Target, a PqqD family protein from Eubacteriales: MKIKNGFVMKEVAGSNVVVKVCGNVDFDSMMTLNESAAILWKKLEDGADFAQLIETLLTEYETNRKTAEKDVLVFVKKLEDAGILE

Starting minibinder: KKSLYNLLLIFHFEGGYLYVYVVISEEEELSEEELKELVKEQLKILKEAVEELLEQYADDEDDEEFKKFYKRRMKAIEEALDKGTYEIFIAAQ

Backbone model:
Amino acid sequence: MKIKNGFVMKEVAGSNVVVKVCGNVDFDSMMTLNESAAILWKKLEDGADFAQLIETLLTEYETNRKTAEKDVLVFVKKLEDAGILE
Amino acid sequence: KKSLYNLLLIFHFEGGYLYVYVVISEEEELSEEELKELVKEQLKILKEAVEELLEQYADDEDDEEFKKFYKRRMKAIEEALDKGTYEIFIAAQ
Repeated sequence: MKIKNGFVMKEVAGSNVVVKVCGNVDFDSMMTLNESAAILWKKLEDGADFAQLIETLLTEYETNRKTAEKDVLVFVKKLEDAGILE
Repeated sequence: KKSLYNLLLIFHFEGGYLYVYVVISEEEELSEEELKELVKEQLKILKEAVEELLEQYADDEDDEEFKKFYKRRMKAIEEALDKGTYEIFIAAQ
């Protein structure tokens, strides 16, 4: 799984905003990401699978595997539905 | 802070109206008041991001469609902040 070209994450006022900066301008959404989502986004910029994203959350946060799995699935699905993933 | 409770907010623009989907971790619960505050804070950040984009492309004649696109979004964000004209949905799944 990898972020499509034309989508960038910008740091704005200490927060992370995902915007489309090139290609088609028919992207219907903008997103703000918290710190954990931004870490997952950076992994996806280089390409990552579900297991890598889950282990990232388990390493960086005090959470359990079931919660991390659910959060990654929801995050990836939202990116996929928004047409951001290759 | 170090919480997973609001992984992301999705600001969906349709028909000049703004729909906000708050994606939270199942470990976290937000009161209605906390949710409204979160959305307002993130809308201000989104406004700053759009201002930066428009300034970045200010002199770019080849991206007129891009500028029109984000100018319309700026208007929608400003109206949402001024009048609260948006809907919030919890998207834990």

All structures and outcomes described here were computed, and none was measured in an experiment.

## Trial 1

Phe13His + Leu53Arg altered the starting binder's first strand and first helix. Phe13 had paired its backbone with the target's Asp28 and rested against Met30, while Leu53 touched the target's Val19. The calculation strongly disfavored the pair and found no reliable binding arrangement. Polar side chains probably suited these greasy contacts poorly, although either substitution could have been responsible.

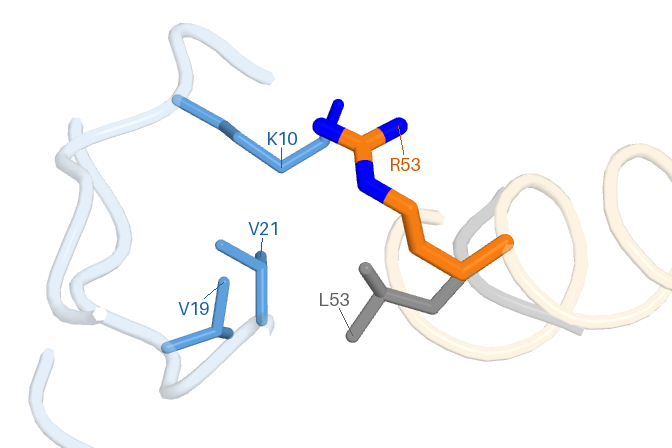
Leu53Arg, overlaid on the earlier pose, near the target's Lys10, Val19 and Val21, with the old side chain gray, the new one orange and target residues blue. Here and below, any dashes link polar atoms that lie close in one sampled model; the text counts only contacts that most of the models share.

## Trial 2

In Phe11Glu + Glu52Ile, the binder's strand residue Phe11 had lain against the target's Met30 and Thr32, and its helix residue Glu52 had formed a salt bridge with the target's Lys10. Predicted binding was far weaker, and no dependable complex emerged. Burying a carboxylate in place of a ring was a plausible cause, perhaps compounded by losing the salt bridge.

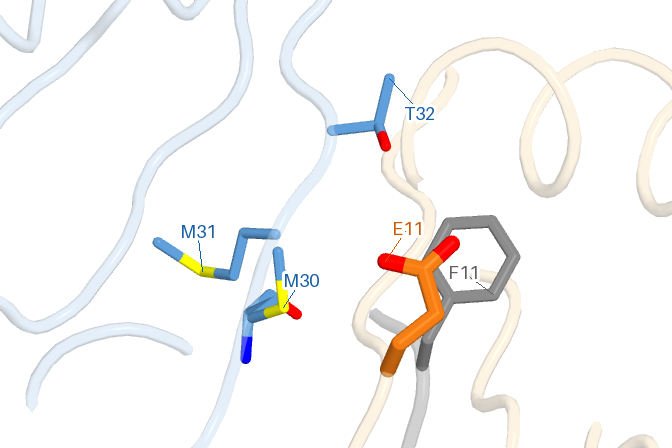
Phe11Glu beside the target's Met30, Met31 and Thr32.

## Trial 3

Leu9Thr + Phe11Met changed two residues of the binder's first strand, whose backbones were hydrogen-bonded to the target's Thr32 and Met30, respectively. The pair was predicted to be harmful. The backbone bonds survived, but Met11 lacked the ring's contacts with Met30 and Thr32, and the binder's Phe13 also lost its packing against Met30. Strand pairing alone was apparently not enough.

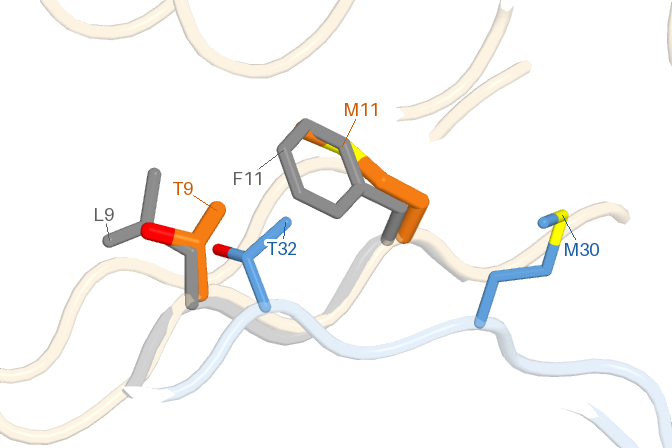
Phe11Met and Leu9Thr with the target's Met30 and Thr32.

## Trial 4

Leu8Val + Leu9Asn involved the same strand, where Leu8 had touched the target's Leu33 and Phe75, and Leu9 had bound Thr32 through its backbone. Predicted binding was essentially unchanged. Val8 kept the hydrophobic contacts and reached the target's Met31, while Asn9 added a hydrogen bond to Thr32. Losing contact between the binder's Tyr70 and the target's Met30 may have offset these additions.

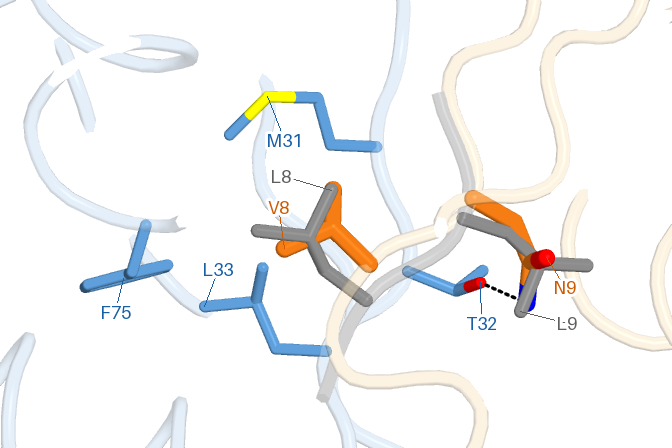
Leu8Val and Leu9Asn near the target's Met31, Thr32, Leu33 and Phe75.

## Trial 5

Leu4Asp + Ala92Phe changed loops at opposite ends of the binder. Leu4 had leaned on the target's Tyr61 and Thr63, whereas Ala92 had no lasting target contact. The calculation disfavored the variant. Asp4 gave up that packing and made a backbone hydrogen bond to the target's Asn34, and Phe92 found no steady partner. The lost hydrophobic contact was the likelier cause.

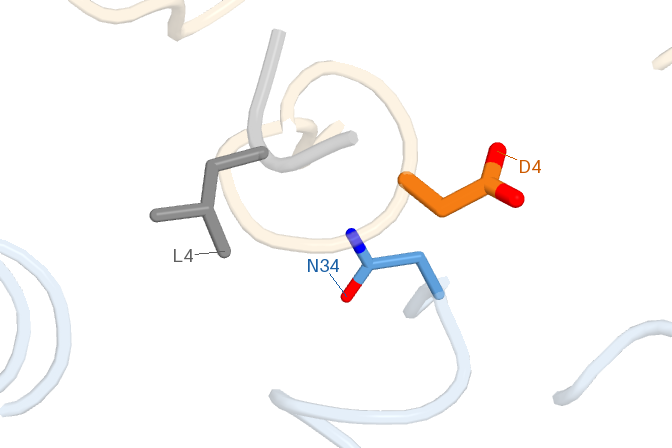
Leu4Asp near the target's Asn34, with the old binder overlaid on the new pose.

## Trial 6

Ile10Lys + Phe13Leu replaced binder strand residues that had touched the target's Met31 and Lys78 (Ile10) and Met30 (Phe13). The substitutions were predicted to be very harmful, leaving no trustworthy model of the complex. Lysine would have brought a positive charge close to the target's own Lys78, and leucine may have covered Met30 less well than a ring.

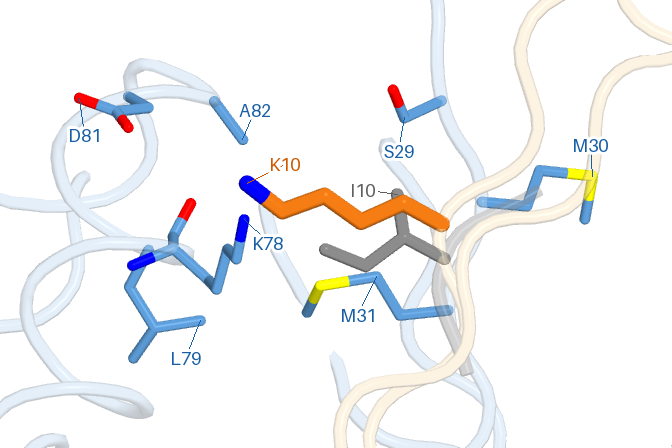
Ile10Lys, overlaid on the earlier pose, near the target's Met31, Lys78 and Leu79.

## Trial 7

Leu53Val + Tyr57Phe lay in the binder's first helix. Leu53 had touched the target's Val19, and Tyr57 had hydrogen-bonded to the backbone of Val21. The calculation found the pair harmless. Val53 contacted the target's Lys10 and Val19, and Phe57 settled against Val21, suggesting that nonpolar contact could stand in for the hydroxyl's bond. The starting design remained the current lead.

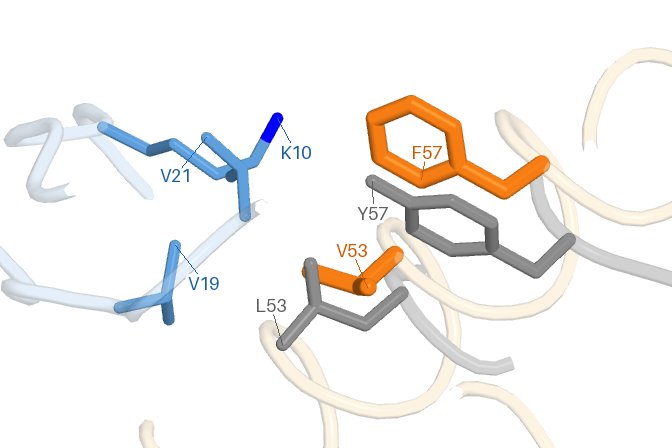
Leu53Val and Tyr57Phe with the target's Lys10, Val19 and Val21.

## Trial 8

Leu4Asn + Phe11Leu revisited the binder's loop contact with the target's Tyr61 and Thr63 and its strand contact with Met30 and Thr32. Predicted binding was much weaker, and the binder could not be placed with confidence. Both positions had figured in earlier setbacks, consistent with a need for a nonpolar residue at 4 and a ring at 11, but their effects could not be separated.

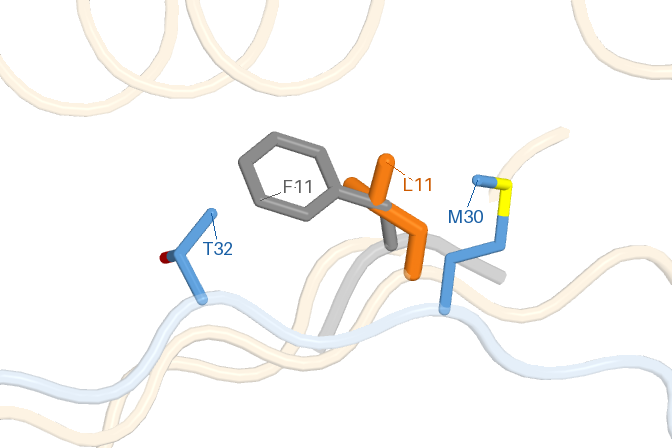
Phe11Leu beside the target's Met30 and Thr32.

## Trial 9

Lys2Pro + Asn6Met changed the binder's N-terminal loop. Lys2 had only grazed the target's Tyr61, and Asn6 had made a backbone hydrogen bond to Asn34. The calculation strongly favored the pair, which became the current lead.

Pro2 lay against the target's Tyr61 and paired its backbone with Glu62. Met6 reached among the target's helices to touch Ala37, Leu40, Leu57, Asp71 and Phe75. Its flexible, nonpolar side chain probably filled a largely hydrophobic pocket, while proline may have steadied the loop. Neither substitution was tested alone.

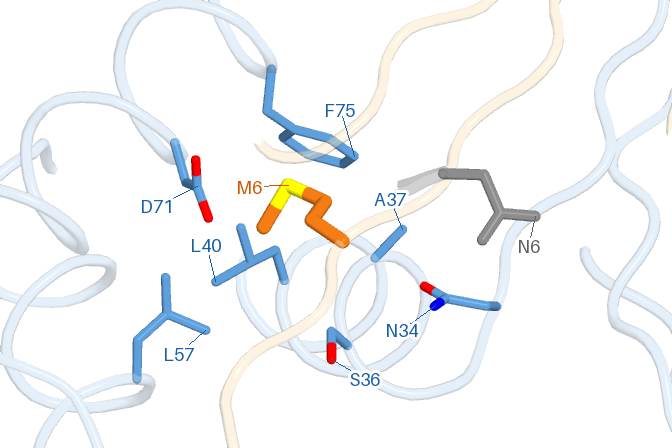
Asn6Met among the target's Ala37, Leu40, Leu57, Asp71 and Phe75, with the old binder overlaid on the new pose.

## Trial 10

In Ser3Pro + Gln42Asn, the binder's loop residue Ser3 had skimmed the target's Tyr61 and Glu62, and its helix residue Gln42 had touched and hydrogen-bonded to Thr32. The calculation registered no real difference. Pro3 stayed peripheral and Asn42 kept both interactions, so the shorter amide seemed sufficient, although the binder's Phe11 lost contact with Thr32.

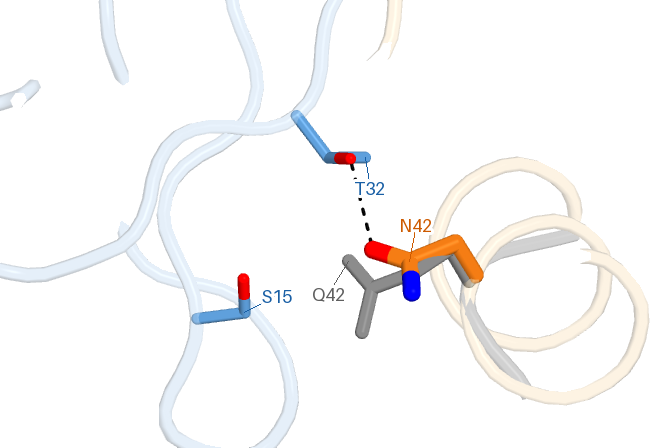
Gln42Asn near the target's Ser15 and Thr32.

## Trial 11

His12Arg + Phe66Leu altered the binder's first strand, where His12 had hydrogen-bonded to the target's Ser29, and its second helix, where Phe66 had touched the target's Val21 and Val25. Predicted binding stayed about level. Arg12 made only glancing contact with the target's Asp28 and Ser29, while Leu66 met Lys20, Val21 and Gly23. This part of the target appeared to accept more than one nonpolar shape.

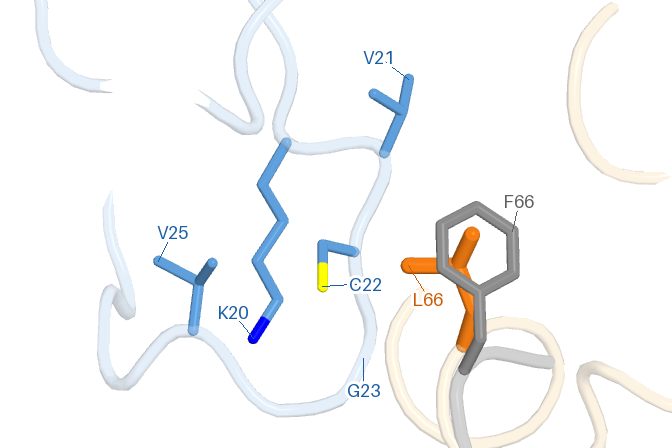
Phe66Leu near the target's Lys20, Val21, Gly23 and Val25.

## Trial 12

Leu9Met + Leu53Ile concerned the binder's backbone link from its strand to the target's Thr32 and its helix contact with Val19. Both interactions had involved leucine, and exchanging them was predicted to be harmless. Met9 and Ile53 preserved both, as might be expected when one contact used only the backbone and the other received a similar aliphatic group.

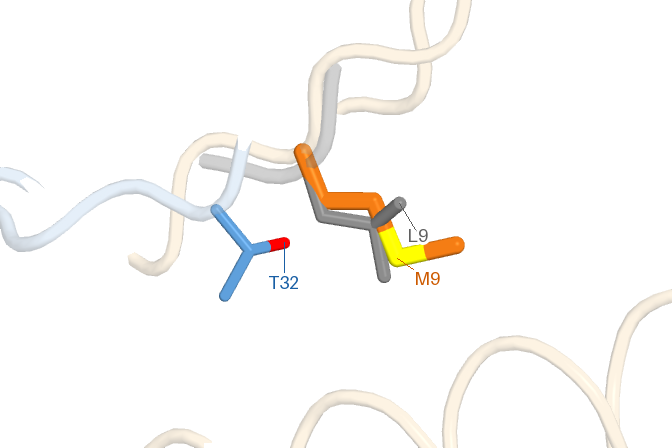
Leu9Met beside the target's Thr32.

## Trial 13

Leu7Met + Arg73Lys replaced a binder strand residue that touched and backbone-bonded to the target's Asn34, and a second-helix residue that lay against Asp28. The calculation neither favored nor disfavored the pair. Met7 retained the Asn34 interactions, while Lys73 bonded to the backbone of the target's Phe27 and touched Met30. Keeping each side chain's character probably limited the effect.

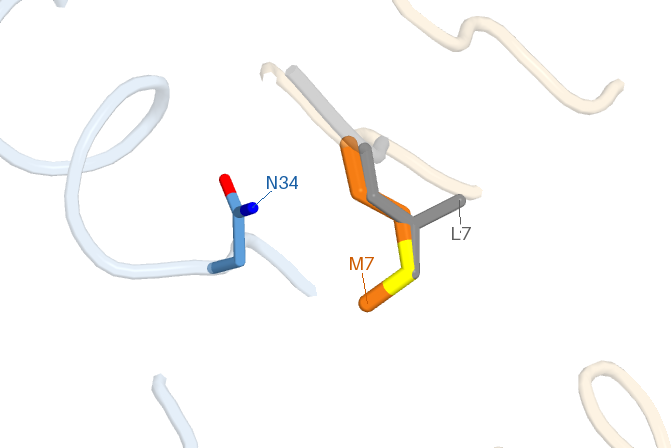
Leu7Met beside the target's Asn34.

## Trial 14

Leu9Ile + Phe66Tyr returned to the binder residues paired with the target's Thr32 and resting on Val21 and Val25. Predicted binding hardly moved. Ile9 kept the backbone pairing, and Tyr66 kept the packing while adding hydrogen bonds to the backbone of the target's Cys22 and Gly23. Such bonds may merely have replaced bonds to water.

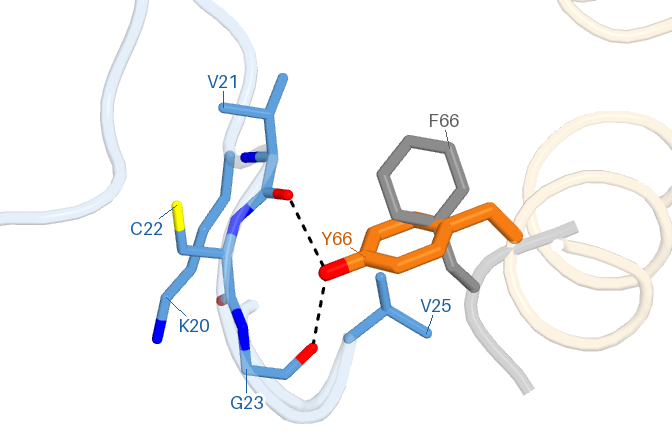
Phe66Tyr with the target's Val21, Cys22, Gly23 and Val25.

## Trial 15

Phe11Tyr + Leu46Gly changed two binder residues that touched the target's Met30, one from the strand and one from the first helix. Predicted binding was weaker than for the current lead. Tyr11 kept the ring's contacts, added the target's Met31 and hydrogen-bonded to Thr32. Gly46, however, scarcely reached the target, and the binder's Phe13 and Val50 lost their contacts with Met30. Glycine may have hollowed out this cluster and loosened the helix, though a cost from tyrosine could not be excluded.

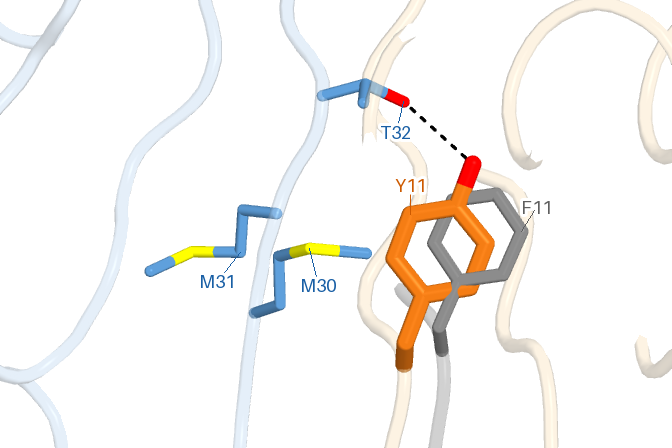
Phe11Tyr with the target's Met30, Met31 and Thr32.

## Trial 16

Leu8Tyr + His12Arg lay in the binder's first strand. Leu8 had touched the target's Met31, Leu33 and Phe75, and His12 had hydrogen-bonded to Ser29. The pair was predicted to be helpful and became the current lead.

Tyr8 contacted the target's Leu33, Ala37, Phe75 and Lys78 and hydrogen-bonded to the backbone of Phe75. Arg12 formed a salt bridge with the target's Asp28. Because His12Arg had brought no gain alongside Phe66Leu, the larger ring and its hydroxyl seemed the likelier source of improvement, although the salt bridge had been absent in that trial.

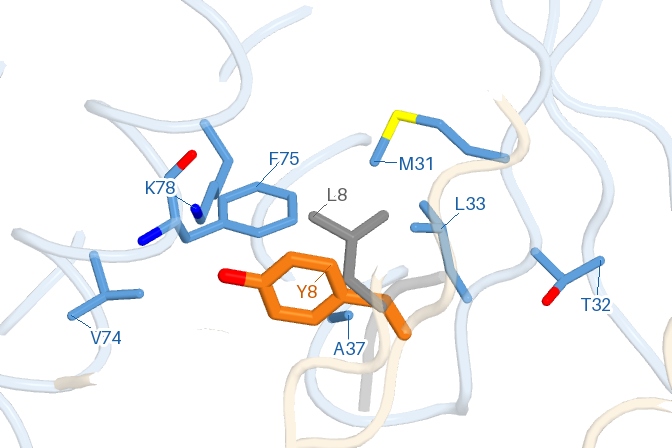
Leu8Tyr among the target's Leu33, Ala37, Phe75 and Lys78.

## Trial 17

Arg12Thr + Glu52Met replaced the binder's salt-bridge partner for the target's Asp28 and a helix residue that now only brushed the target's Lys10 and Val12. The calculation showed little change, and the current lead was kept. Thr12 hydrogen-bonded to the target's Ser29, and Met52 touched Val12. The salt bridge thus appeared replaceable, again pointing toward Tyr8 in the preceding gain.

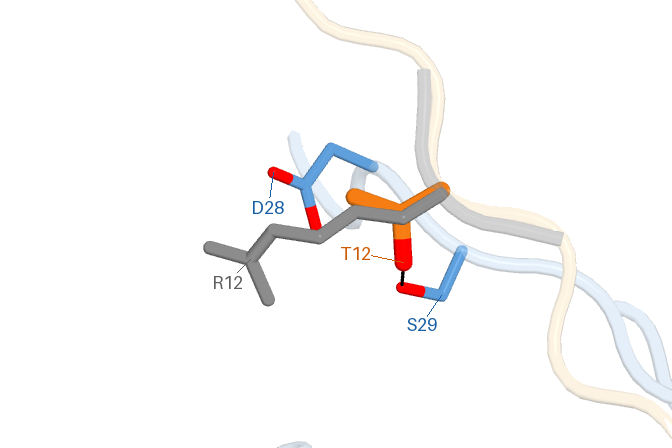
Arg12Thr near the target's Asp28 and Ser29.

## What the predictions favored

The best design carried Lys2Pro + Asn6Met + Leu8Tyr + His12Arg. Its modelled interface was confident, and its predicted binding was far stronger than that of the starting design.

Final sequence: KPSLYMLYLIFRFEGGYLYVYVVISEEEELSEEELKELVKEQLKILKEAVEELLEQYADDEDDEEFKKFYKRRMKAIEEALDKGTYEIFIAAQ

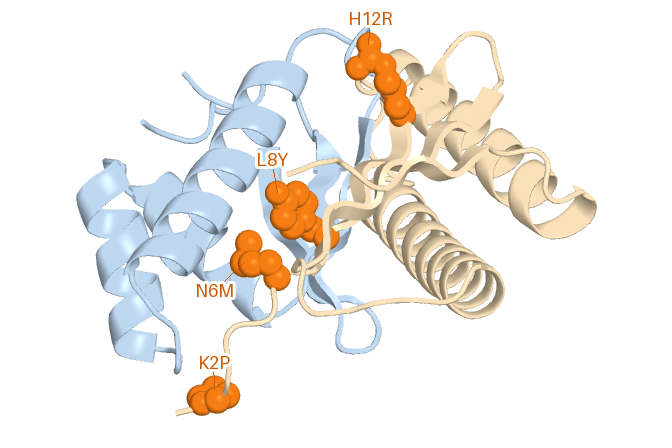
The whole final complex, with the target pale blue, the binder pale orange and side chains that differ from the start as orange spheres.

The predictions favored a binder strand, residues 7 to 13, paired with the target's backbone from Asn34 to Asp28 and supported by hydrophobic side chains. Phe11, Phe13 and Leu46 gathered around the target's Met30, and Ile10 met Met31 and Lys78. The gains came with Pro2 joining Leu4 against the target's Tyr61, a flexible nonpolar Met6 between its helices, and an aromatic, hydrogen-bonding Tyr8 beside its Phe75.

Binder position 9 was permissive, position 12 accepted several polar residues, position 53 accepted aliphatic ones, and position 66 accepted leucine or a ring. Extra hydrogen bonds did not reliably help. With the caution that every substitution was tested in a pair, the predictions argued against polar or charged residues at 4 and 10, arginine at 53, glycine at 46, and giving up the phenylalanines at 11 and 13.